# Fitting a Nanobody to a Greasy Helical Patch Ringed by Charge

The target is a thioredoxin domain-containing protein from Bacillariophyta, the diatoms. The face considered here poses a mixed chemical problem. Aromatic and aliphatic side chains on its helices form a water-shy patch, but acidic and polar groups surround it. A binder has to cover the patch while giving the charged and polar groups suitable partners.

The binder is a nanobody, a single antibody domain that makes contact mostly through three loops, CDR1, CDR2 and CDR3. Every structure below is modelled, and the verdicts come from predicted interface scores, not from measured affinities. Numbering runs sequentially along each chain and does not follow an antibody scheme.

Target sequence: MVVPAIKPGEVVHCSSEEDYFEILQLAGDKLVVVDCFAEWCPPCKAIAPVFEAFARQHPQVVFLKVDVDHVPTIKSILSVWAMPTFAFVKHGSKVGSFVGAKESMLKYGIENDGNVGICSSCAIM

Starting nanobody: DVQLQASGGGSVQAGGSLRLSCVASQNISSFYFLGWYRQVPGSQRERVALINSQNIVYAGSVEGRFTISRDNAKNSIYLQMNNLKPEDSAVYYCRAMGRGSYWGQGTQVTVSS

The two are predicted to dock like this:
């Protein structure tokens, strides 16, 4: 009955694999940016406010936060091997990702529809 | 509106094999995930296997024994179940997940001895 709402400008918290599937369904054609974190991870904590700020700046993009220790299926689906990992998903498929608390890569990926393969502004960072 | 028709269940002795099939009424390449779930009476439905364009995920209890696959041309997904155990007995459901989530009607698998 109750369907989780995606609130533009706010980070969506995912607590189960079913939440993940439902969020992808609700996102439709929108870019989904997934912050894959763990509670023991200091860089994950450090970048969290930046992720929230990007969500406020880009209400047309879905920002999703997943604790991959609690949802291991999502860790597998997104091929997460280190934290934080930021994955860019469209229509249920990962179109890009990167490892590390890298604000410039996050900005680049958001602005380039998830394509993080070449980032000239990130090359020195 | 998507219809999923599951088949291939039956009775088999422990150590045996079965192959489940699920035919979709629409192009399965448009779904984000395809999968098999199972349920025993009194329990919640559990994920057995998921497949998307790049990844396959299995429940730990079936890894190495079960193989999920798909044939986009036939709009079908499959579950090859080898070395079956009595604890694999359940109703097996196929599922397609995309902009909507759809379930097959289920097919009974019974493993004896």
């Amino acid at each position: 009955m109750v369907v989780p709402a995606i609130k533009p400008g706010e980070v969506v918290h995912c607590s189960s694999e079913e939440d993940y599937f439902e969020i992808l369904q609700l996102a439709g054609d929108k870019l989904v940016v997934v912050d894959c974190f763990a509670e023991w991870c200091p860089p994950c904590k450090a970048i969290a406010p930046v992720f929230e700020a990007f969500a406020r700046q880009h209400p047309q993009v879905v920002f999703l936060k997943v604790d991959v220790d609690h949802v291991p299926t999502i860790k597998s689906i997104l091929s997460v091997w280190a934290m934080p990992t930021f994955a860019f998903v469209k229509h249920g498929s990962k179109v890009g990702s990167f490892v590390g608390a890298k604000e410039s890569m996050l900005k680049y990926g958001i602005e380039n529809d998830g394509n993080v393969g070449i980032c000239s502004s990130c090359a020195i960072m | 509106d998507v219809q999923l028709q599951a088949s291939g269940g039956g009775s088999v002795q422990a150590g045996g094999s079965l192959r489940l099939s699920c035919v979709a009424s629409q192009n399965i390449s448009s779904f984000y995930f395809l999968g098999w779930y199972r349920q025993v009476p009194g329990s919640q439905r559990e994920r057995v296997a998921l497949i998307n364009s790049q990844n396959i995920v299995y429940a730990g209890s079936v890894e190495g024994r079960f193989t999920i696959s798909r044939d986009n041309a036939k709009n079908s997904i499959y579950l090859q179940m080898n070395n079956l155990k009595p604890e694999d007995s359940a109703v097996y459901y196929c599922r397609a997940m995309g902009r909507g989530s759809y379930w097959g009607q289920g097919t009974q698998v019974t493993v004896s001895s």

In the starting model, binder Phe33 (CDR1) covers target Tyr20, Phe21 and Ile77, while Tyr32 beside it reaches Leu24, His91 and Gly92. Binder Arg47, in the framework, pairs with target Glu17 and hydrogen-bonds to Thr73. In CDR3, Arg95 pairs with Glu18, Arg99 pairs with Asp29, and Met97 sits against Phe21. Val57 in CDR2 meets Ser76. This design is the first baseline. Each round changes the current baseline, and a variant replaces it only if it scores higher.

## The middle of CDR3 and the CDR2 loop

Round 1 makes the substitution M97I in CDR3. The old methionine rests against target Phe21. The variant strongly outperforms the baseline in silico and becomes the new baseline. Ile97 still covers Phe21. Elsewhere, binder Asn55 now meets Ile77, and the backbone of Gly100 hydrogen-bonds to Gln25. Both side chains at 97 are hydrophobic, so the contact there does not explain the size of the gain; the new contacts elsewhere may contribute.

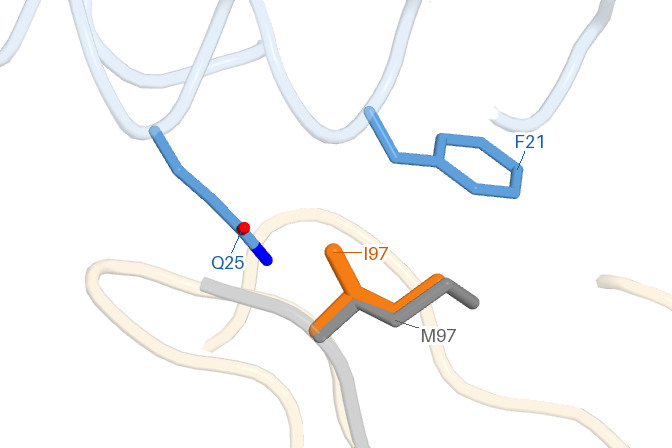
Close-up of M97I, with the old side chain in gray, the new one in orange, and target Phe21 and Gln25 in blue. Dashes in these pictures mark polar contacts in a single prediction; the text counts only contacts that most of the models share.

Round 2 combines S53R/N55H/I97L. Ser53 and Asn55 are in CDR2, where the first only grazes target Ser93 and the second lies against Ile77. Ile97 covers Phe21. Predicted binding is greatly reduced, and the baseline stays. The model gives no trustworthy placement for any of the three new side chains, so blame cannot be divided among them. One possible factor is Arg53, which adds positive charge to a loop already close to target Lys94.

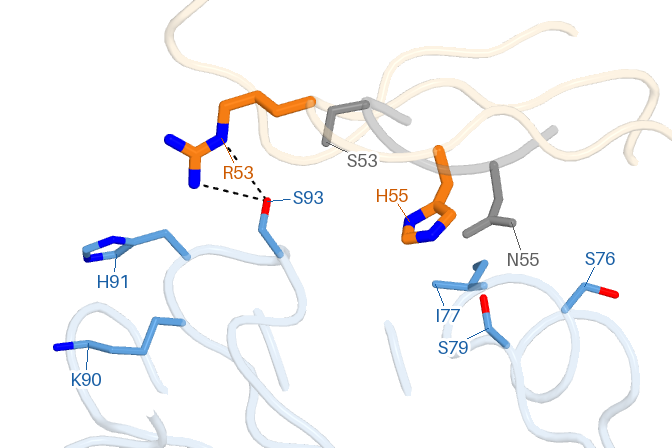
Close-up of N55H and S53R, with target Ser76, Ile77, Ser79, Lys90, His91 and Ser93.

Round 3 tests N52E alone. Asn52, also in CDR2, makes only slight contact with target Ile77. The variant scores far below the baseline, which is kept. Glu52 still makes only that slight contact. Asn55 gains a side-chain hydrogen bond to the backbone of Ile77, but Gln54 loses one to the backbone of Lys94, and the Gly100 backbone loses its bond to Gln25. A likely reason is that a negative charge is poorly suited to a place beside hydrophobic Ile77.

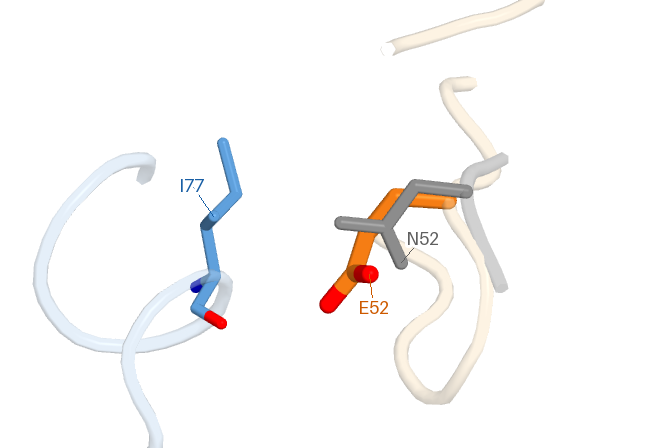
Close-up of N52E, with target Ile77.

## The end of CDR3, facing Gln25

Round 4 makes G100L. Glycine has no side chain, and here its backbone hydrogen-bonds to target Gln25. Leucine at this position is predicted to improve binding, and the variant becomes the baseline. Leu100 has only a light contact with Gln25, while neighbouring Ser101 now hydrogen-bonds to that same residue. Gln25 therefore keeps a polar partner, which may help, though the contacts do not fully account for the gain.

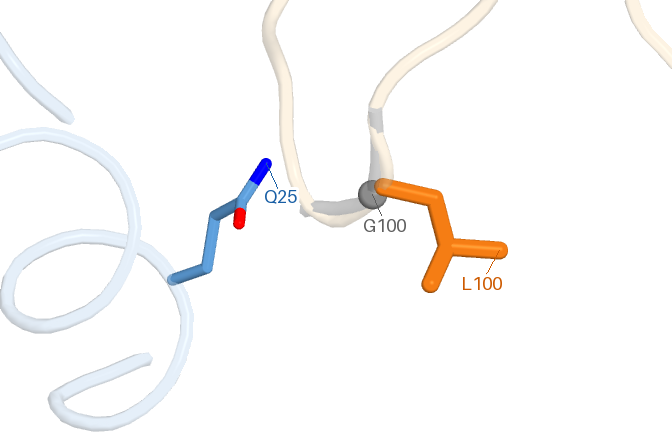
Close-up of G100L, with target Gln25.

Round 5 combines Q54D/I97M/S101D. Gln54 lies against target Lys94 and hydrogen-bonds to its backbone, Ile97 covers Phe21, and Ser101 hydrogen-bonds to Gln25. The triple variant is expected to be a much weaker binder, so the baseline is unchanged. Asp54 has only a glancing contact with Lys94. Met97 covers both Phe21 and Gln25, and Asp101 touches Gln25 without the hydrogen bond. That lost bond may matter, but the round cannot separate its effect from the others.

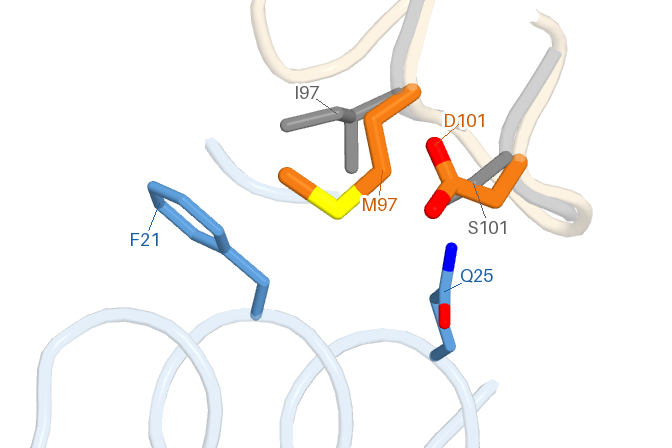
Close-up of I97M and S101D, with target Phe21 and Gln25.

## CDR1 over the hydrophobic patch

Round 6 combines Y32K/F33L/V57L. In the baseline, Tyr32 covers target Leu24, Gln25, His91 and Gly92; Phe33 covers Tyr20, Phe21, Leu24 and Ile77; and Val57 in CDR2 meets Thr73. The variant underperforms by a wide margin in silico and is not carried forward. None of the replaced side chains can be placed reliably. Lys32 may be part of the problem, since it swaps an aromatic ring for a charge next to Leu24.

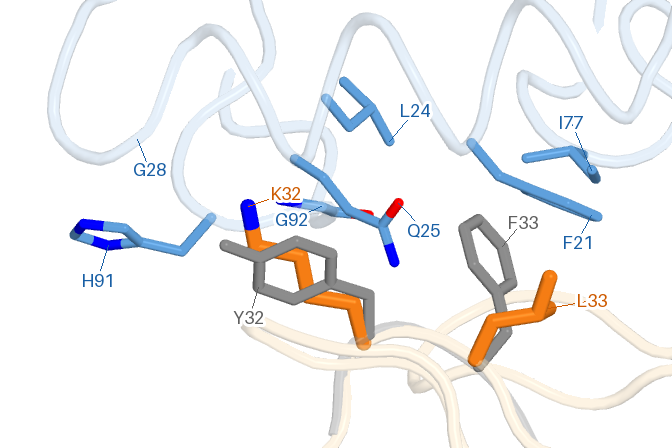
Close-up of Y32K and F33L laid onto the baseline's pose, with target Phe21, Leu24, Gln25, Gly28, Ile77, His91 and Gly92.

Round 7 changes position 32 alone, with Y32L. The tyrosine being replaced has the same four target neighbours as before: Leu24, Gln25, His91 and Gly92. Predicted binding is reduced, though less severely than in the previous round, and the baseline remains. Leu32 keeps Leu24 and His91 but gives up Gln25 and Gly92. Gln54 newly meets Ser93, and Ser101 loses its hydrogen bond to Gln25. Leucine is hydrophobic but smaller than tyrosine and not aromatic, which probably explains the poorer coverage.

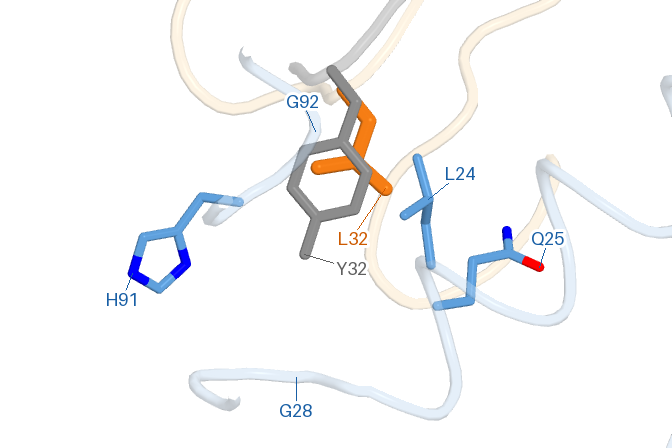
Close-up of Y32L, with target Leu24, Gln25, Gly28, His91 and Gly92.

Round 8 combines Y32R/F33Y/N52L. Tyr32 and Phe33 are the two aromatic residues covering the patch, and Asn52 lightly contacts target Ile77 and Gly92. This variant scores far below the baseline, which stands. The model offers no dependable position for the new residues. Arg32 brings charge to a partly greasy site, and Tyr33 brings a polar hydroxyl to another; either could be costly, but the effects are not separated.

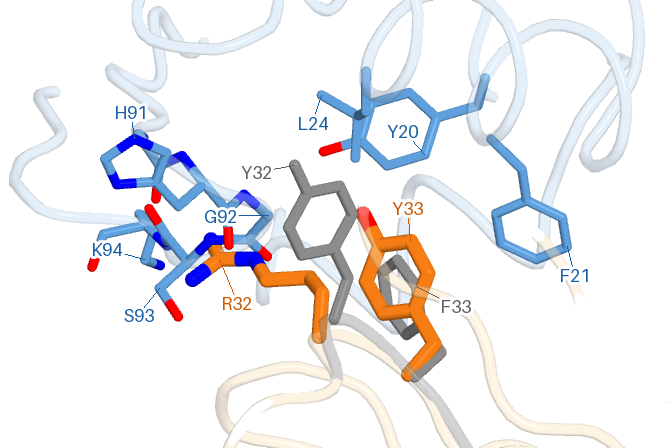
Close-up of F33Y and Y32R laid onto the baseline's pose, with target Tyr20, Phe21, Leu24, Lys90, His91, Gly92, Ser93 and Lys94.

## CDR3 and CDR1 around the rim

Round 9 combines R95K/G98Y/L100V, all in CDR3. Arg95 forms a salt bridge with target Glu18, the backbone of Gly98 hydrogen-bonds to Gln25, and Leu100 touches Gln25 lightly. The combination is predicted to impair binding severely, and the baseline is retained. No new contact can be read with confidence. Lys95 keeps the positive charge, so loss of charge is not the explanation. Tyr98 puts a bulky side chain where there was none, which may disturb the loop.

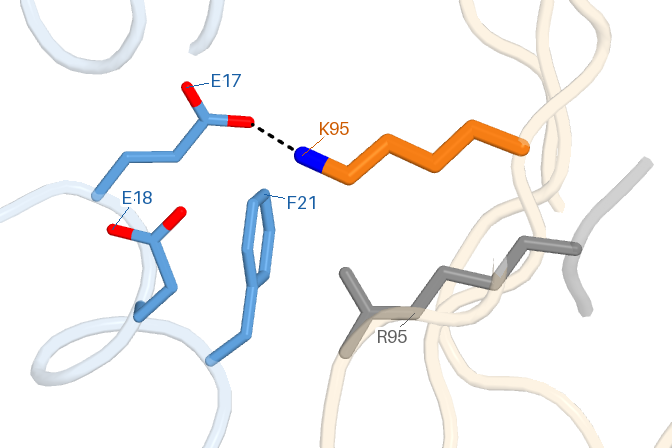
Close-up of R95K, with target Glu17, Glu18 and Phe21.

Round 10 makes L100N alone, replacing the leucine that lightly contacts target Gln25. Predicted binding is essentially unchanged, and the baseline is not replaced. Asn100 has the same slight contact. With so little contact on either side of the change, the polarity of this side chain probably matters little.

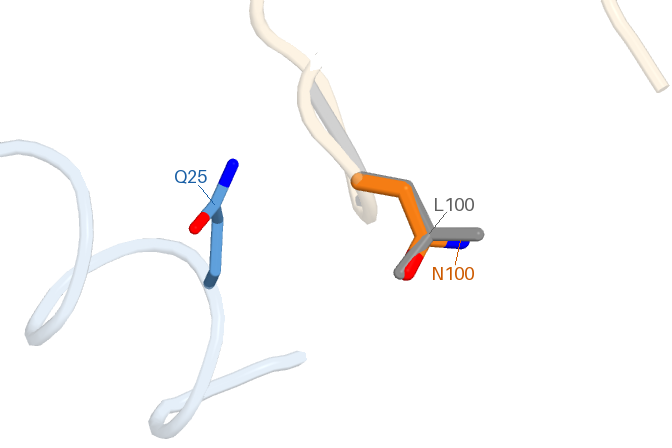
Close-up of L100N, with target Gln25.

Round 11 combines F33G/N52Y/R99H. Phe33 covers target Tyr20, Phe21, Leu24 and Ile77, Asn52 grazes Ile77 and Gly92, and Arg99 pairs with Asp29. The variant is expected to be a far weaker binder and is dropped. The new residues have no reliable modelled placement. Gly33 removes the whole aromatic side chain from the patch, a plausible cause of loss, although the other two changes may share in it.

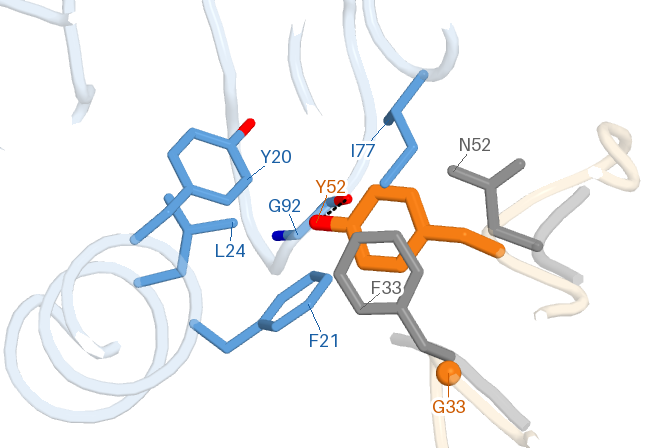
Close-up of N52Y and F33G, with target Tyr20, Phe21, Leu24, Ile77 and Gly92.

Round 12 combines Y32T/F33Y/N55F. Tyr32 and Phe33 cover the patch as before, while Asn55 lies against target Ile77 and hydrogen-bonds to Ser79. In silico, the variant falls far short of the baseline, which continues. Again the new side chains are left without a settled position. Phe55 cannot replace the side-chain hydrogen bond that Asn55 makes, so that loss may contribute alongside the two CDR1 changes.

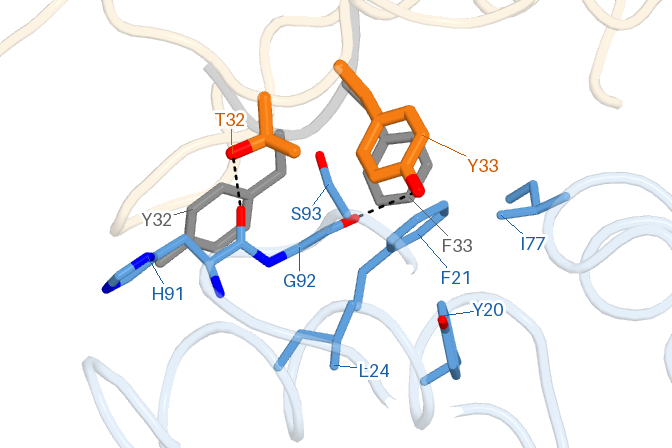
Close-up of F33Y and Y32T, with target Tyr20, Phe21, Leu24, Ile77, His91, Gly92 and Ser93.

Round 13 tests R95F alone. The arginine it removes forms the salt bridge with target Glu18. Predicted binding drops sharply, and the baseline holds. Phe95 has no clear modelled contact. Because this is a single substitution, the drop can be assigned to position 95: phenylalanine has no charge to offer Glu18, which is the likely reason.

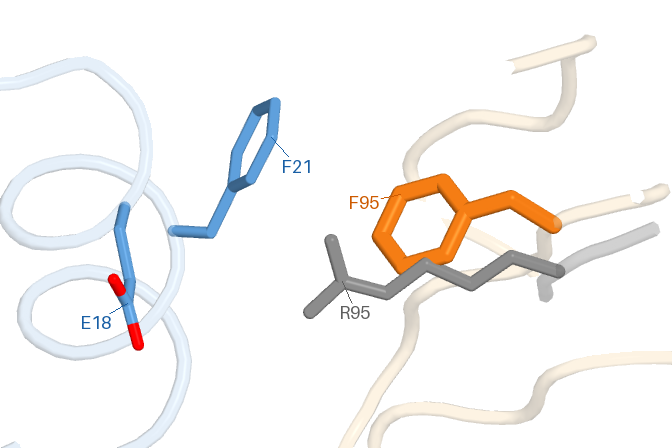
Close-up of R95F, with target Glu18 and Phe21.

Round 14 combines F33V/R99K/L100V. The old residues are Phe33 on the patch, Arg99 paired with target Asp29, and Leu100 lightly touching Gln25. The variant scores well below the baseline and is not kept. Its new contacts are too uncertain to interpret. Val33 is hydrophobic but much smaller than phenylalanine, so it probably covers less of the patch; Lys99 at least preserves the positive charge.

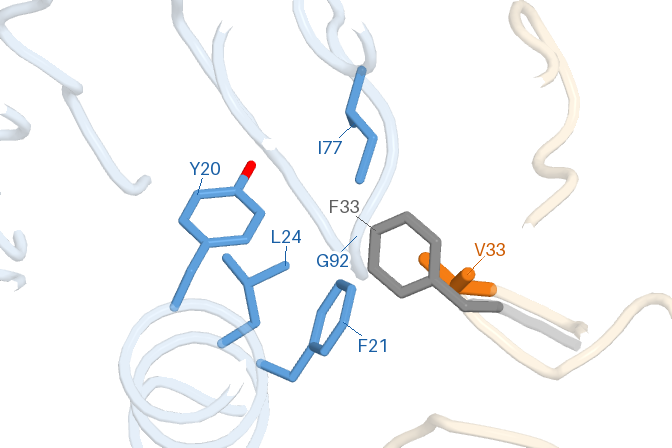
Close-up of F33V, with target Tyr20, Phe21, Leu24, Ile77 and Gly92.

## All three loops at once

Round 15 combines Y32W/Q54D/S101T. Tyr32 covers target Leu24, Gln25, His91 and Gly92, Gln54 contacts Lys94 and hydrogen-bonds to its backbone, and Ser101 hydrogen-bonds to Gln25. The variant outperforms the baseline in silico and takes its place. Trp32 keeps all four neighbours and adds a side-chain hydrogen bond to the backbone of His91. Thr101 keeps the bond to Gln25, while Asp54 has no lasting target contact. Asn55 now hydrogen-bonds to the backbones of Ser76 and Ile77 but no longer lies against Ile77, Arg47 rests against Glu17, and Phe33 loses Tyr20. Tryptophan's large aromatic surface may help, though the three changes were not tested apart.

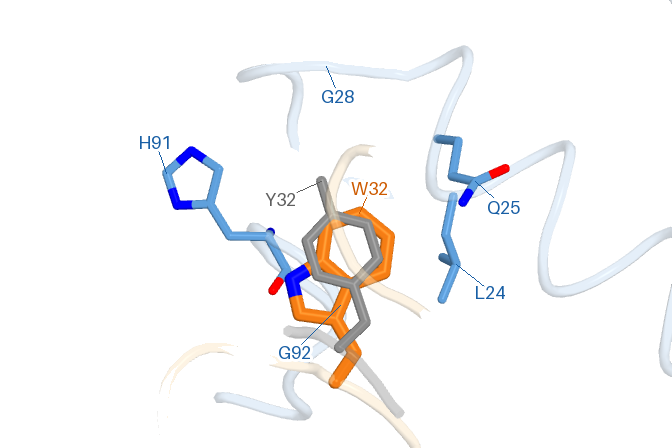
Close-up of Y32W, with target Leu24, Gln25, Gly28, His91 and Gly92.

Round 16 makes L100E alone, at the position that lightly contacts target Gln25. The variant scores about level with the baseline, which is kept. Glu100 makes the same faint contact. As the contact is so slight, even a negative charge seems to be tolerated here.

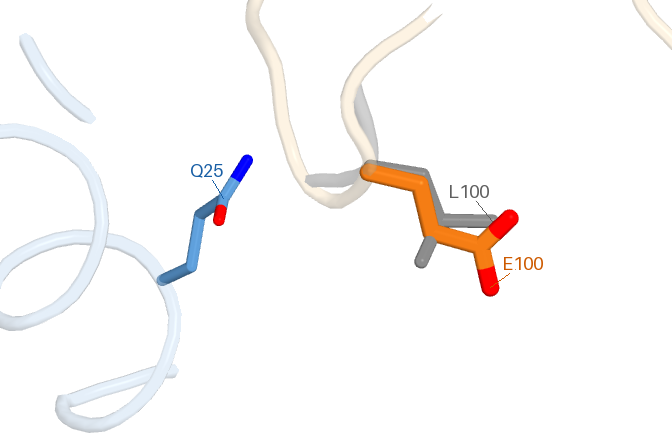
Close-up of L100E, with target Gln25.

Round 17 combines N55G/I97M/L100G. Asn55 hydrogen-bonds to the backbones of target Ser76 and Ile77 and to Ser79, Ile97 covers Phe21, and Leu100 grazes Gln25. The variant is expected to be a weaker binder, and the baseline stays. Gly55 has no lasting contact, Met97 still covers Phe21, and the Gly100 backbone bonds to Gln25. Phe33 gains Gly92, Asn52 gains a side-chain bond to the Gly92 backbone, and Ser53 bonds to Ser93, but Trp32 loses its bond to the His91 backbone. Glycine has no side chain with which to replace Asn55's bonds, a likely part of the loss.

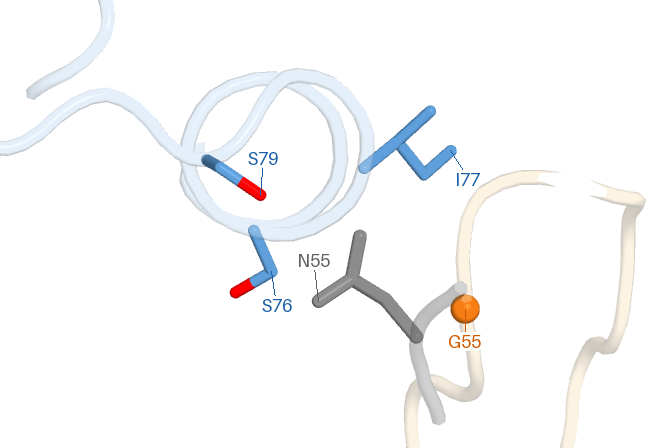
Close-up of N55G, with target Ser76, Ile77 and Ser79.

## The best design and what this target wants

The best design is the one from Round 15. It differs from the start by Y32W/Q54D/M97I/G100L/S101T and is predicted to be a far stronger binder.

Best nanobody: DVQLQASGGGSVQAGGSLRLSCVASQNISSFWFLGWYRQVPGSQRERVALINSDNIVYAGSVEGRFTISRDNAKNSIYLQMNNLKPEDSAVYYCRAIGRLTYWGQGTQVTVSS

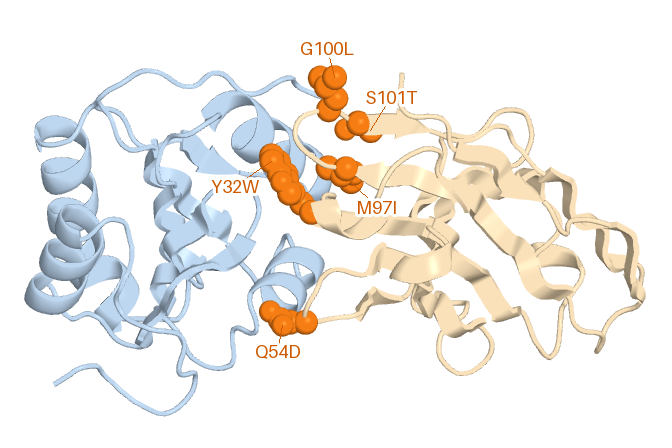
The whole final complex, with the target in pale blue, the binder in pale orange, and side chains that differ from the start as orange spheres.

The predictions favor a broad aromatic side chain at binder position 32, over target Leu24, Gln25, His91 and Gly92. Leucine alone is worse there, and lysine, arginine and threonine appear only in losing combinations. Phenylalanine at 33 looks worth keeping over Phe21, Leu24 and Ile77. Leucine, tyrosine, glycine and valine all accompany large losses, but never as single changes.

At 97, the patch favors isoleucine over methionine against Phe21. Leucine there is unresolved, having been tried only in company.

Around the rim, keep Arg95 for Glu18: phenylalanine alone is strongly disfavored, and lysine is untested by itself. Arg47, which pairs with Glu17 and bonds to Thr73, was never varied. Arg99 remains an open question, since its changes came only in combinations and its pairing with Asp29 is not among the final design's confident contacts.

In CDR2, an asparagine at 55 can hydrogen-bond to Ser76, Ile77 and Ser79; its replacements all sit in losing combinations. Avoid glutamate at 52, beside Ile77. Position 54 can lose its contact with Lys94 and still belong to the best design.

Near Gln25, a small hydroxyl-bearing residue at 101, serine or threonine, suits the hydrogen bond. Position 100 is permissive: leucine, asparagine and glutamate score alike, while glycine scored below leucine in the one direct comparison. Gly98 is a sensible residue to leave alone, because its backbone bonds to Gln25, though its only replacement came with two other changes.